Antibody variants against an Ecp2 effector domain protein

The antibody covered a patch of strands and adjoining loops on an Ecp2 effector protein domain-containing protein from leotiomyceta. This surface mixed exposed acidic side chains and arginines with polar amides, aromatic rings and a proline. All structures and binding effects described here were predicted by a model, and experiments might show something different.

Target sequence: MKLSTPFVAALPLCSAWHLQLYRDAQYKNVIEDRSGTLGQPCKNLASKNVASSMHWDAGALNCEIVLYNDDDCKEQGGILGRSRGDWNLPQFSSGAQDKTNSYKINC

Starting antibody Fv: VH: QVQLVQSGAEVKKPGASVKVSCKASGYTFSKYIMHWVRQAPGQGLEWMGYINIFYDKAKYNEKFRGKATMTSDTSASTAYMELSSLRSDDTAVYYCARQSPSGGQMDYWGQGTTVTVSS VL: DIVMTQSPSTLSASVGDRVTITCKASQDIDFYLAWYQQKPGKAPKLLISDADKLESGVPSRFSGSGSGTEFTLTISSLQPDDFATYFCQQLYINPLTFGQGTKLEIK

Predicted starting complex, target first:
Amino acid sequence: MKLSTPFVAALPLCSAWHLQLYRDAQYKNVIEDRSGTLGQPCKNLASKNVASSMHWDAGALNCEIVLYNDDDCKEQGGILGRSRGDWNLPQFSSGAQDKTNSYKINC
Amino acid sequence: QVQLVQSGAEVKKPGASVKVSCKASGYTFSKYIMHWVRQAPGQGLEWMGYINIFYDKAKYNEKFRGKATMTSDTSASTAYMELSSLRSDDTAVYYCARQSPSGGQMDYWGQGTTVTVSS
Amino acid sequence: DIVMTQSPSTLSASVGDRVTITCKASQDIDFYLAWYQQKPGKAPKLLISDADKLESGVPSRFSGSGSGTEFTLTISSLQPDDFATYFCQQLYINPLTFGQGTKLEIK
Repeated sequence: MKLSTPFVAALPLCSAWHLQLYRDAQYKNVIEDRSGTLGQPCKNLASKNVASSMHWDAGALNCEIVLYNDDDCKEQGGILGRSRGDWNLPQFSSGAQDKTNSYKINC
Repeated sequence: QVQLVQSGAEVKKPGASVKVSCKASGYTFSKYIMHWVRQAPGQGLEWMGYINIFYDKAKYNEKFRGKATMTSDTSASTAYMELSSLRSDDTAVYYCARQSPSGGQMDYWGQGTTVTVSS
Repeated sequence: DIVMTQSPSTLSASVGDRVTITCKASQDIDFYLAWYQQKPGKAPKLLISDADKLESGVPSRFSGSGSGTEFTLTISSLQPDDFATYFCQQLYINPLTFGQGTKLEIK
């Protein structure tokens, strides 16, 4: 089976997860806007320590979003938030505000 | 302070429809997710689905797909749930509940709307 | 669907007692569990999120523990105001499901 090139575009099979991270509260000034149908290995944000709000659509697989204080999804700096299932966060708590450096998505 | 106020009790005959409203105050309605949960008399809680108001997009428990329709009116800060083709086993209290900004849990609940379906 | 099974179904106890309510998931749900309290004729009230996180305004005599498939809600010193039905809820995958409830009756 060598063709399956359309499989990368798996649009008919499942709804994609969608992550939007914003620099400012109340969903203003997007810094991350990505979608996918499979998990996302740890990704370091280009805009670190500024995330203040988020939309998370978990897609058909009810994927988990995990936000990390440290680069490289290192747990020593703490997990700032995690959810399986959709999550609208118009403002991070004071303990998580302006601290996100990396994230991963587990499906 | 966050408050969810639901419409009043309804008595319906089998085959009718009912539309329950849930008016929100004390927060920015359009930026949150609203769940609907039912409780039949003497029974536990059953999740029906939610509407992601920001995206205007509902996700349903498959059991209620085609039975329930969840919508919102951002200008009125009100979520709605319509139940169609009512049967006696749709008799229940129906709650709206806001999803917490800190996770998937439901932090504020409406007072409930009793829907009674009797022949 | 993930089945949530609570035990006991009914519990009678005296003021001052330590009571424990158990919730078992039919599969591993990590920490994605909430506890609610419901008094007759009232809407449920959120007590605990993420298995062990006490919600603001909830008395410290309430605590939660567990992960994976077994979870407990503990009331360290039962008060008259604690007469209610308690529900666990998994938040791991849709459809979200509740336990059948535990009715706590105070002698």

HC and LC mark the antibody's heavy and light chains, and numbering runs sequentially along each chain. At the start, the HC loops lay over target Q26, Y27, H55, D57 and the stretch from D86 to P90, while the LC loops met target N62, E64 and R82 to R84. Each round was compared with the parent sequence, meaning the best design up to that point.

Round 1 combined I to H at HC position 33 with Y to H at HC position 50. The isoleucine, in CDR-H1, rested against target D86 and N88, and the tyrosine, in CDR-H2, hydrogen-bonded to that same aspartate. The pair was expected to reduce affinity. The variant could not be placed reliably on the target, but histidines may have fitted poorly around the aspartate.

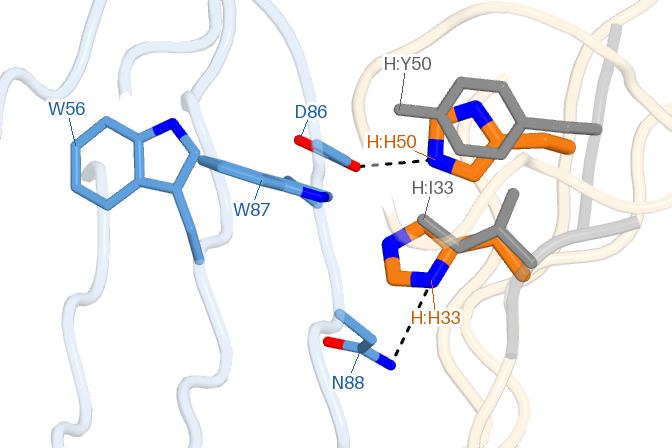
I to H at HC position 33 and Y to H at HC position 50 near target D86 and N88, with old side chains gray, new ones orange and target residues blue. Here and below, any dashes link polar atoms that lie close in one sampled model; the description keeps to bonds found in a majority of the models.

Round 2 paired Y to N at HC position 50 with Y to D at LC position 32. The HC tyrosine contacted target D86, while the LC tyrosine, in CDR-L1, hydrogen-bonded to target E64 and R82 and lay along S83 and R84. Predicted affinity fell sharply, and no dependable pose emerged. Losing both rings and putting an acid near target E64 could each have contributed.

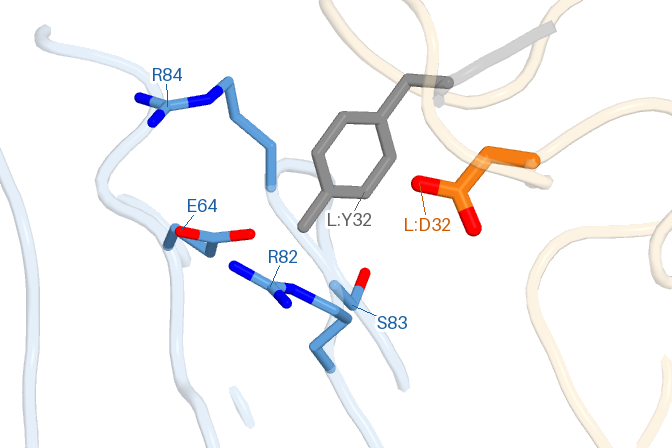
Y to D at LC position 32, with target E64, R82, S83 and R84.

Round 3 tried I to G at LC position 93, a CDR-L3 residue that only grazed target N62. Affinity was expected to stay about the same, so the parent sequence stood. Glycine also grazed target N62, and elsewhere HC N52 gained a hydrogen bond to target D86. The isoleucine side chain apparently contributed little.

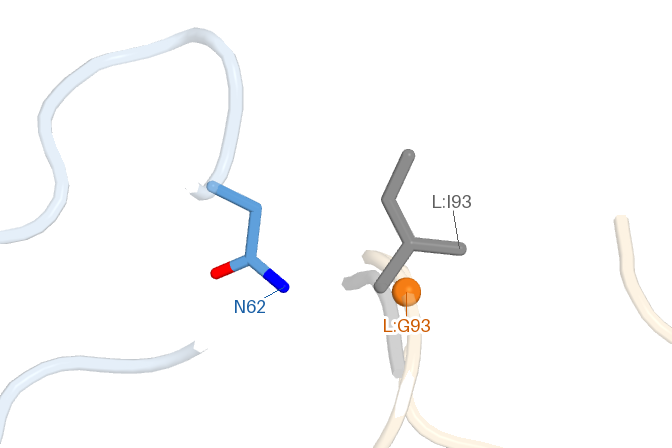
I to G at LC position 93, beside target N62.

Round 4 made Y to L at LC position 92, where tyrosine leaned on target R84 and formed backbone hydrogen bonds to target N62 and R84. This edit was expected to reduce affinity. The resulting pose was uncertain. Leucine retains the same backbone groups, so the loss may have come from removing a flat ring suited to lying against arginine.

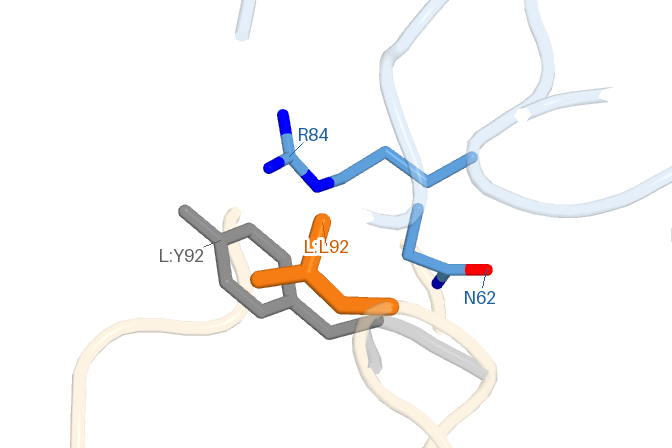
Y to L at LC position 92, laid onto the parent sequence's pose beside target N62 and R84.

Round 5 introduced I to R at HC position 33, replacing the contact with target D86 and N88. A large drop in affinity was predicted, with no trustworthy pose. Arginine near an aspartate can look attractive, but this site probably lacked room for a long, charged side chain.

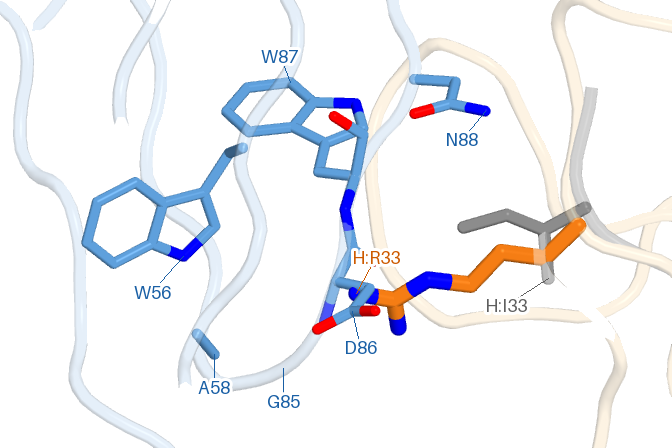
I to R at HC position 33, laid onto the parent sequence's pose near target W56, D86, W87 and N88.

Round 6 changed P to T at HC position 101 in CDR-H3, where proline made a backbone hydrogen bond to target W87. The edit was expected to enhance affinity and was carried forward. Threonine kept that bond and reached target P90, although HC Y32 lost its own contact there. The new packing, or release of proline's backbone constraint, may have helped the loop settle against the strand.

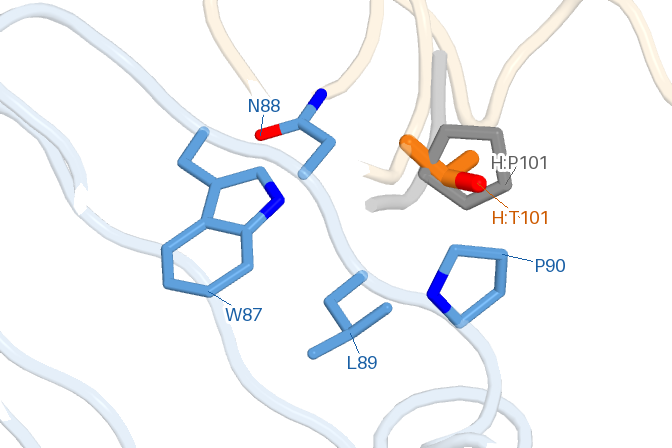
P to T at HC position 101, alongside target W87 to P90.

Round 7 brought together K to N at HC position 31 and I to N at LC position 93. The lysine lay against target Q26 and Y27, hydrogen-bonding to Q26 and, through backbone, to Y27 and N88. The isoleucine touched target N62. Predicted affinity rose, and both edits entered the parent sequence. HC N31 preserved the hydrogen bonds with a shorter, neutral side chain, while LC N93 only brushed target N62. These contacts did not explain the gain, and neither edit could be credited alone.

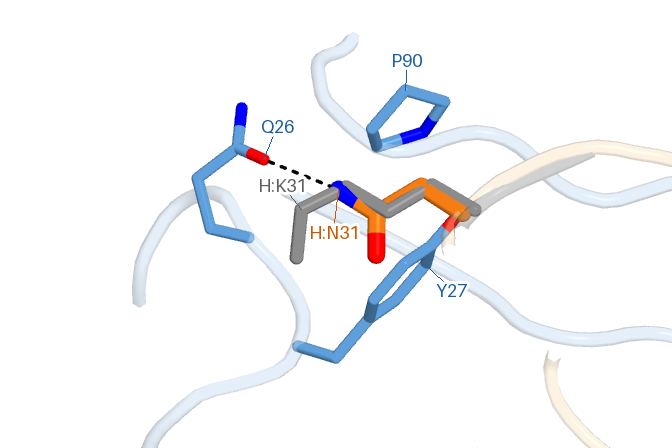
K to N at HC position 31, with target Q26, Y27 and P90.

Round 8 combined N to P at HC position 52 with Y to F at LC position 32. The asparagine hydrogen-bonded to target N88, and the tyrosine to target E64. Together they were expected to reduce affinity greatly, and the complex could not be modelled with confidence. Neither new side chain could make the old bond, and proline may also have distorted CDR-H2.

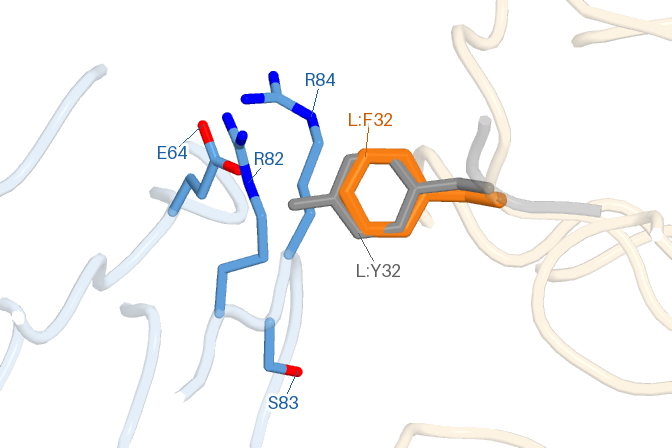
Y to F at LC position 32, near target E64 and R82 to R84.

Round 9 tested N to S at LC position 93, at the fringe of target N62. Little change in affinity was expected, and the edit was not kept. Serine sat more closely against target N62, but this position seemed largely indifferent to its side chain.

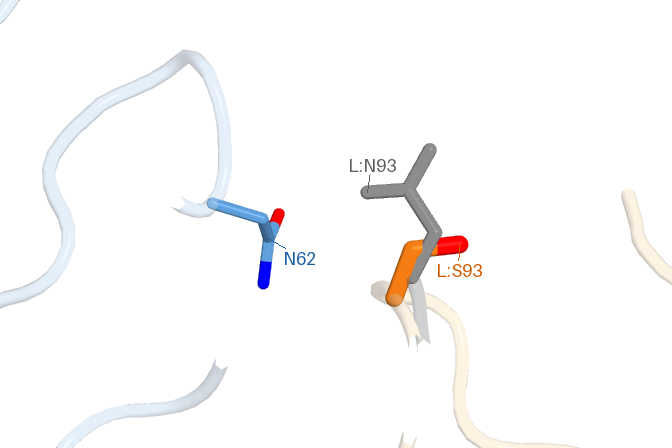
N to S at LC position 93, next to target N62.

Round 10 made I to H at HC position 33 alone, at the contact with target D86 and N88. This was expected to reduce affinity substantially. No reliable pose was obtained, but the histidine was evidently damaging without its partner from round 1. Taken with the arginine result, this suggested a snug site suited to a compact aliphatic side chain.

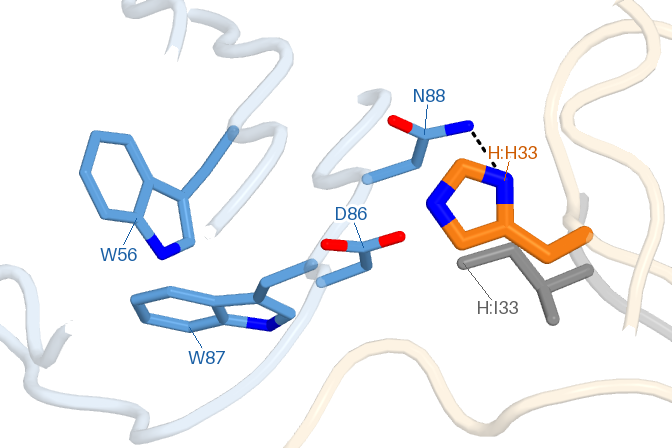
I to H at HC position 33, with target W56, D86, W87 and N88.

Round 11 changed F to E at LC position 31, whose ring rested on target R82. Predicted affinity was essentially unchanged, and phenylalanine stayed. Glutamate formed no lasting contact despite the nearby positive charge, so the ring's contact was probably dispensable.

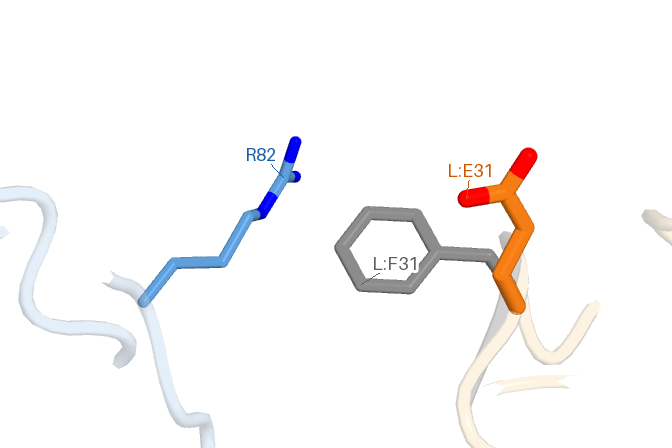
F to E at LC position 31, beside target R82.

Round 12 reversed a charge with K to D at HC position 57, where lysine formed a salt bridge with target D57. The edit was expected to leave affinity about level and was not adopted. The aspartates now lay close together, while LC N93 gained a hydrogen bond to target N62. Solvent exposure may have softened the repulsion, though the contacts did not clearly account for such tolerance.

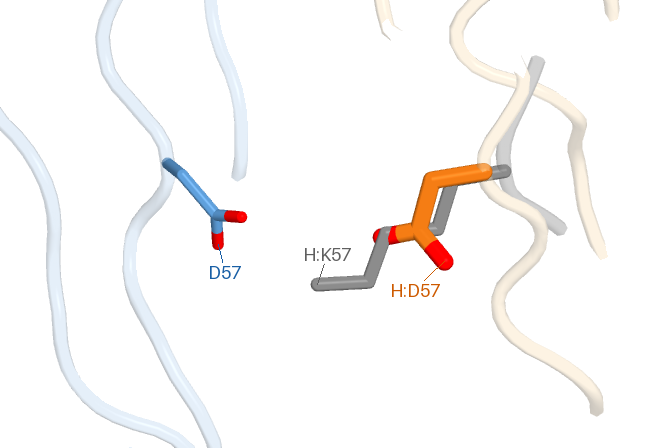
K to D at HC position 57, near target D57.

Round 13 paired N to I at HC position 52 with D to E at LC position 30. The asparagine bonded to target N88, and the aspartate sat near the like charge of target E64. Lower affinity was predicted. Isoleucine touched target D86 instead, HC N31 lost its backbone bond to target N88, and LC N93 gained a hydrogen bond to target N62. Glutamate left the charge mismatch in place. Lost bonding to target N88 was a plausible cause, although the edits were not separated.

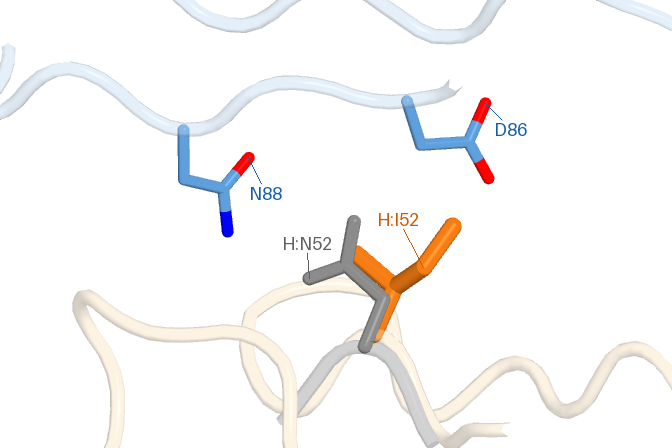
N to I at HC position 52, with target D86 and N88.

Round 14 joined I to H at HC position 33 with Y to T at LC position 32. The isoleucine met target D86 and N88, and the tyrosine met target E64, S83 and R84. Expected affinity dropped steeply, and the pose was unresolved. Histidine alone had already caused a large loss, so the cost of the shorter threonine could not be judged.

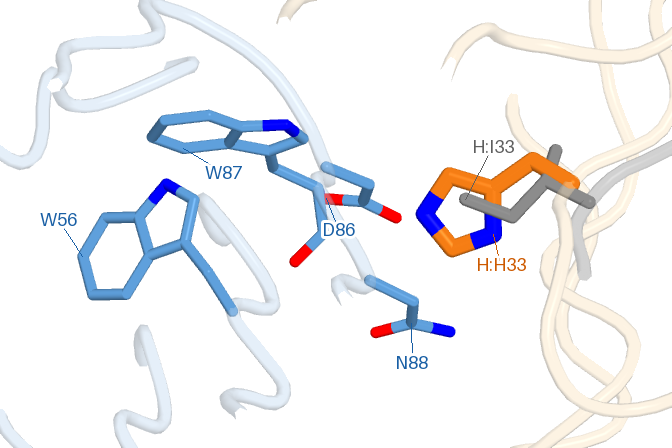
I to H at HC position 33, near target W56 and D86 to N88.

Round 15 tried K to S at HC position 59, where lysine made salt bridges with target D57 and D86. The edit was expected to reduce affinity. Serine held no steady contact, though HC N52 gained a hydrogen bond to target D86 and HC Y55 touched target D57. A lysine reaching both acids apparently mattered more than the one at HC position 57.

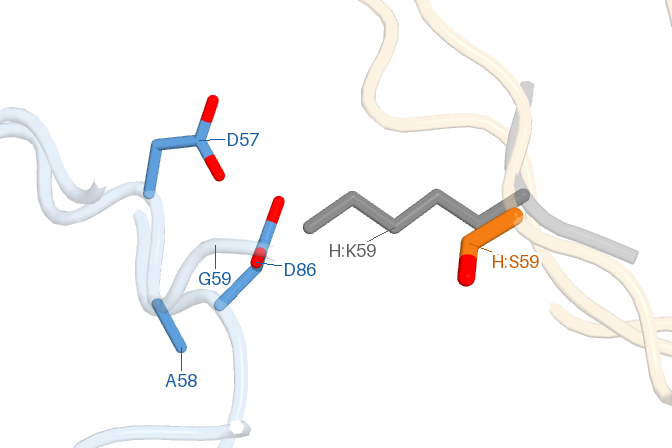
K to S at HC position 59, with target D57, A58, G59 and D86.

Round 16 made N to F at HC position 31, where asparagine hydrogen-bonded to target Q26, touched Y27 and made backbone bonds to Y27 and N88. This edit was expected to enhance affinity and was kept. Phenylalanine gave up the bond to target Q26, retained the backbone bonds and spread across target Q26, Y27 and P90. Broader packing on this aromatic and proline surface probably outweighed the lost polar contact.

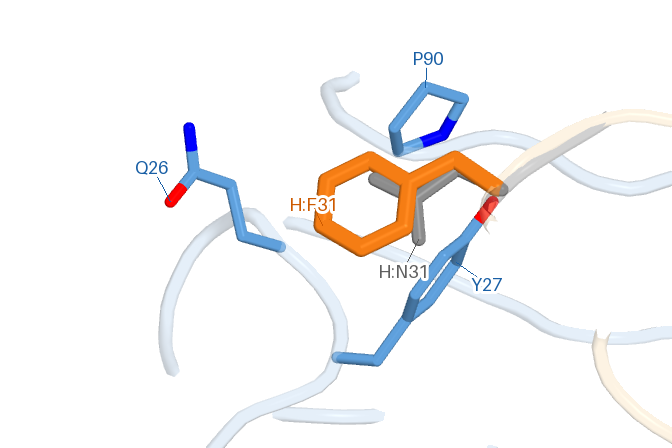
N to F at HC position 31, with target Q26, Y27 and P90.

The best design overall came from round 16 and differed from the start by K to F at HC position 31, P to T at HC position 101 and I to N at LC position 93. Its predicted affinity was far higher than the start's, with moderate confidence in the modelled interface.

Final antibody Fv: VH: QVQLVQSGAEVKKPGASVKVSCKASGYTFSFYIMHWVRQAPGQGLEWMGYINIFYDKAKYNEKFRGKATMTSDTSASTAYMELSSLRSDDTAVYYCARQSTSGGQMDYWGQGTTVTVSS VL: DIVMTQSPSTLSASVGDRVTITCKASQDIDFYLAWYQQKPGKAPKLLISDADKLESGVPSRFSGSGSGTEFTLTISSLQPDDFATYFCQQLYNNPLTFGQGTKLEIK

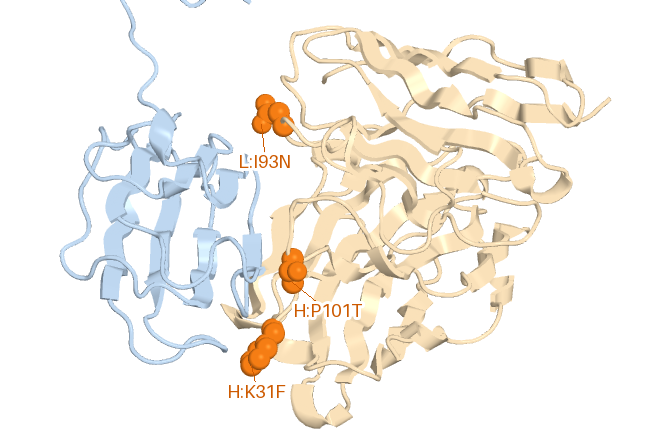
The final complex, with the target pale blue, the antibody pale orange and side chains that differ from the start as orange spheres.

The predictions favored a binder built around target D86 to P90. That meant compact, hydrophobic isoleucine at HC position 33, lysine at HC position 59 reaching target D57 and D86, an aromatic ring at HC position 31 over target Y27 and P90, and threonine at HC position 101. Tyrosine at LC position 92 was preferred against target R84. The hydrogen-bonding side chains of HC Y50, HC N52 and LC Y32 also looked worth keeping, though they were only changed in pairs of edits. HC position 57 and LC positions 31 and 93 tolerated the replacements tried. The clearest things to avoid were histidine or arginine at HC position 33, followed by removing the charge at HC position 59 or the ring at LC position 92.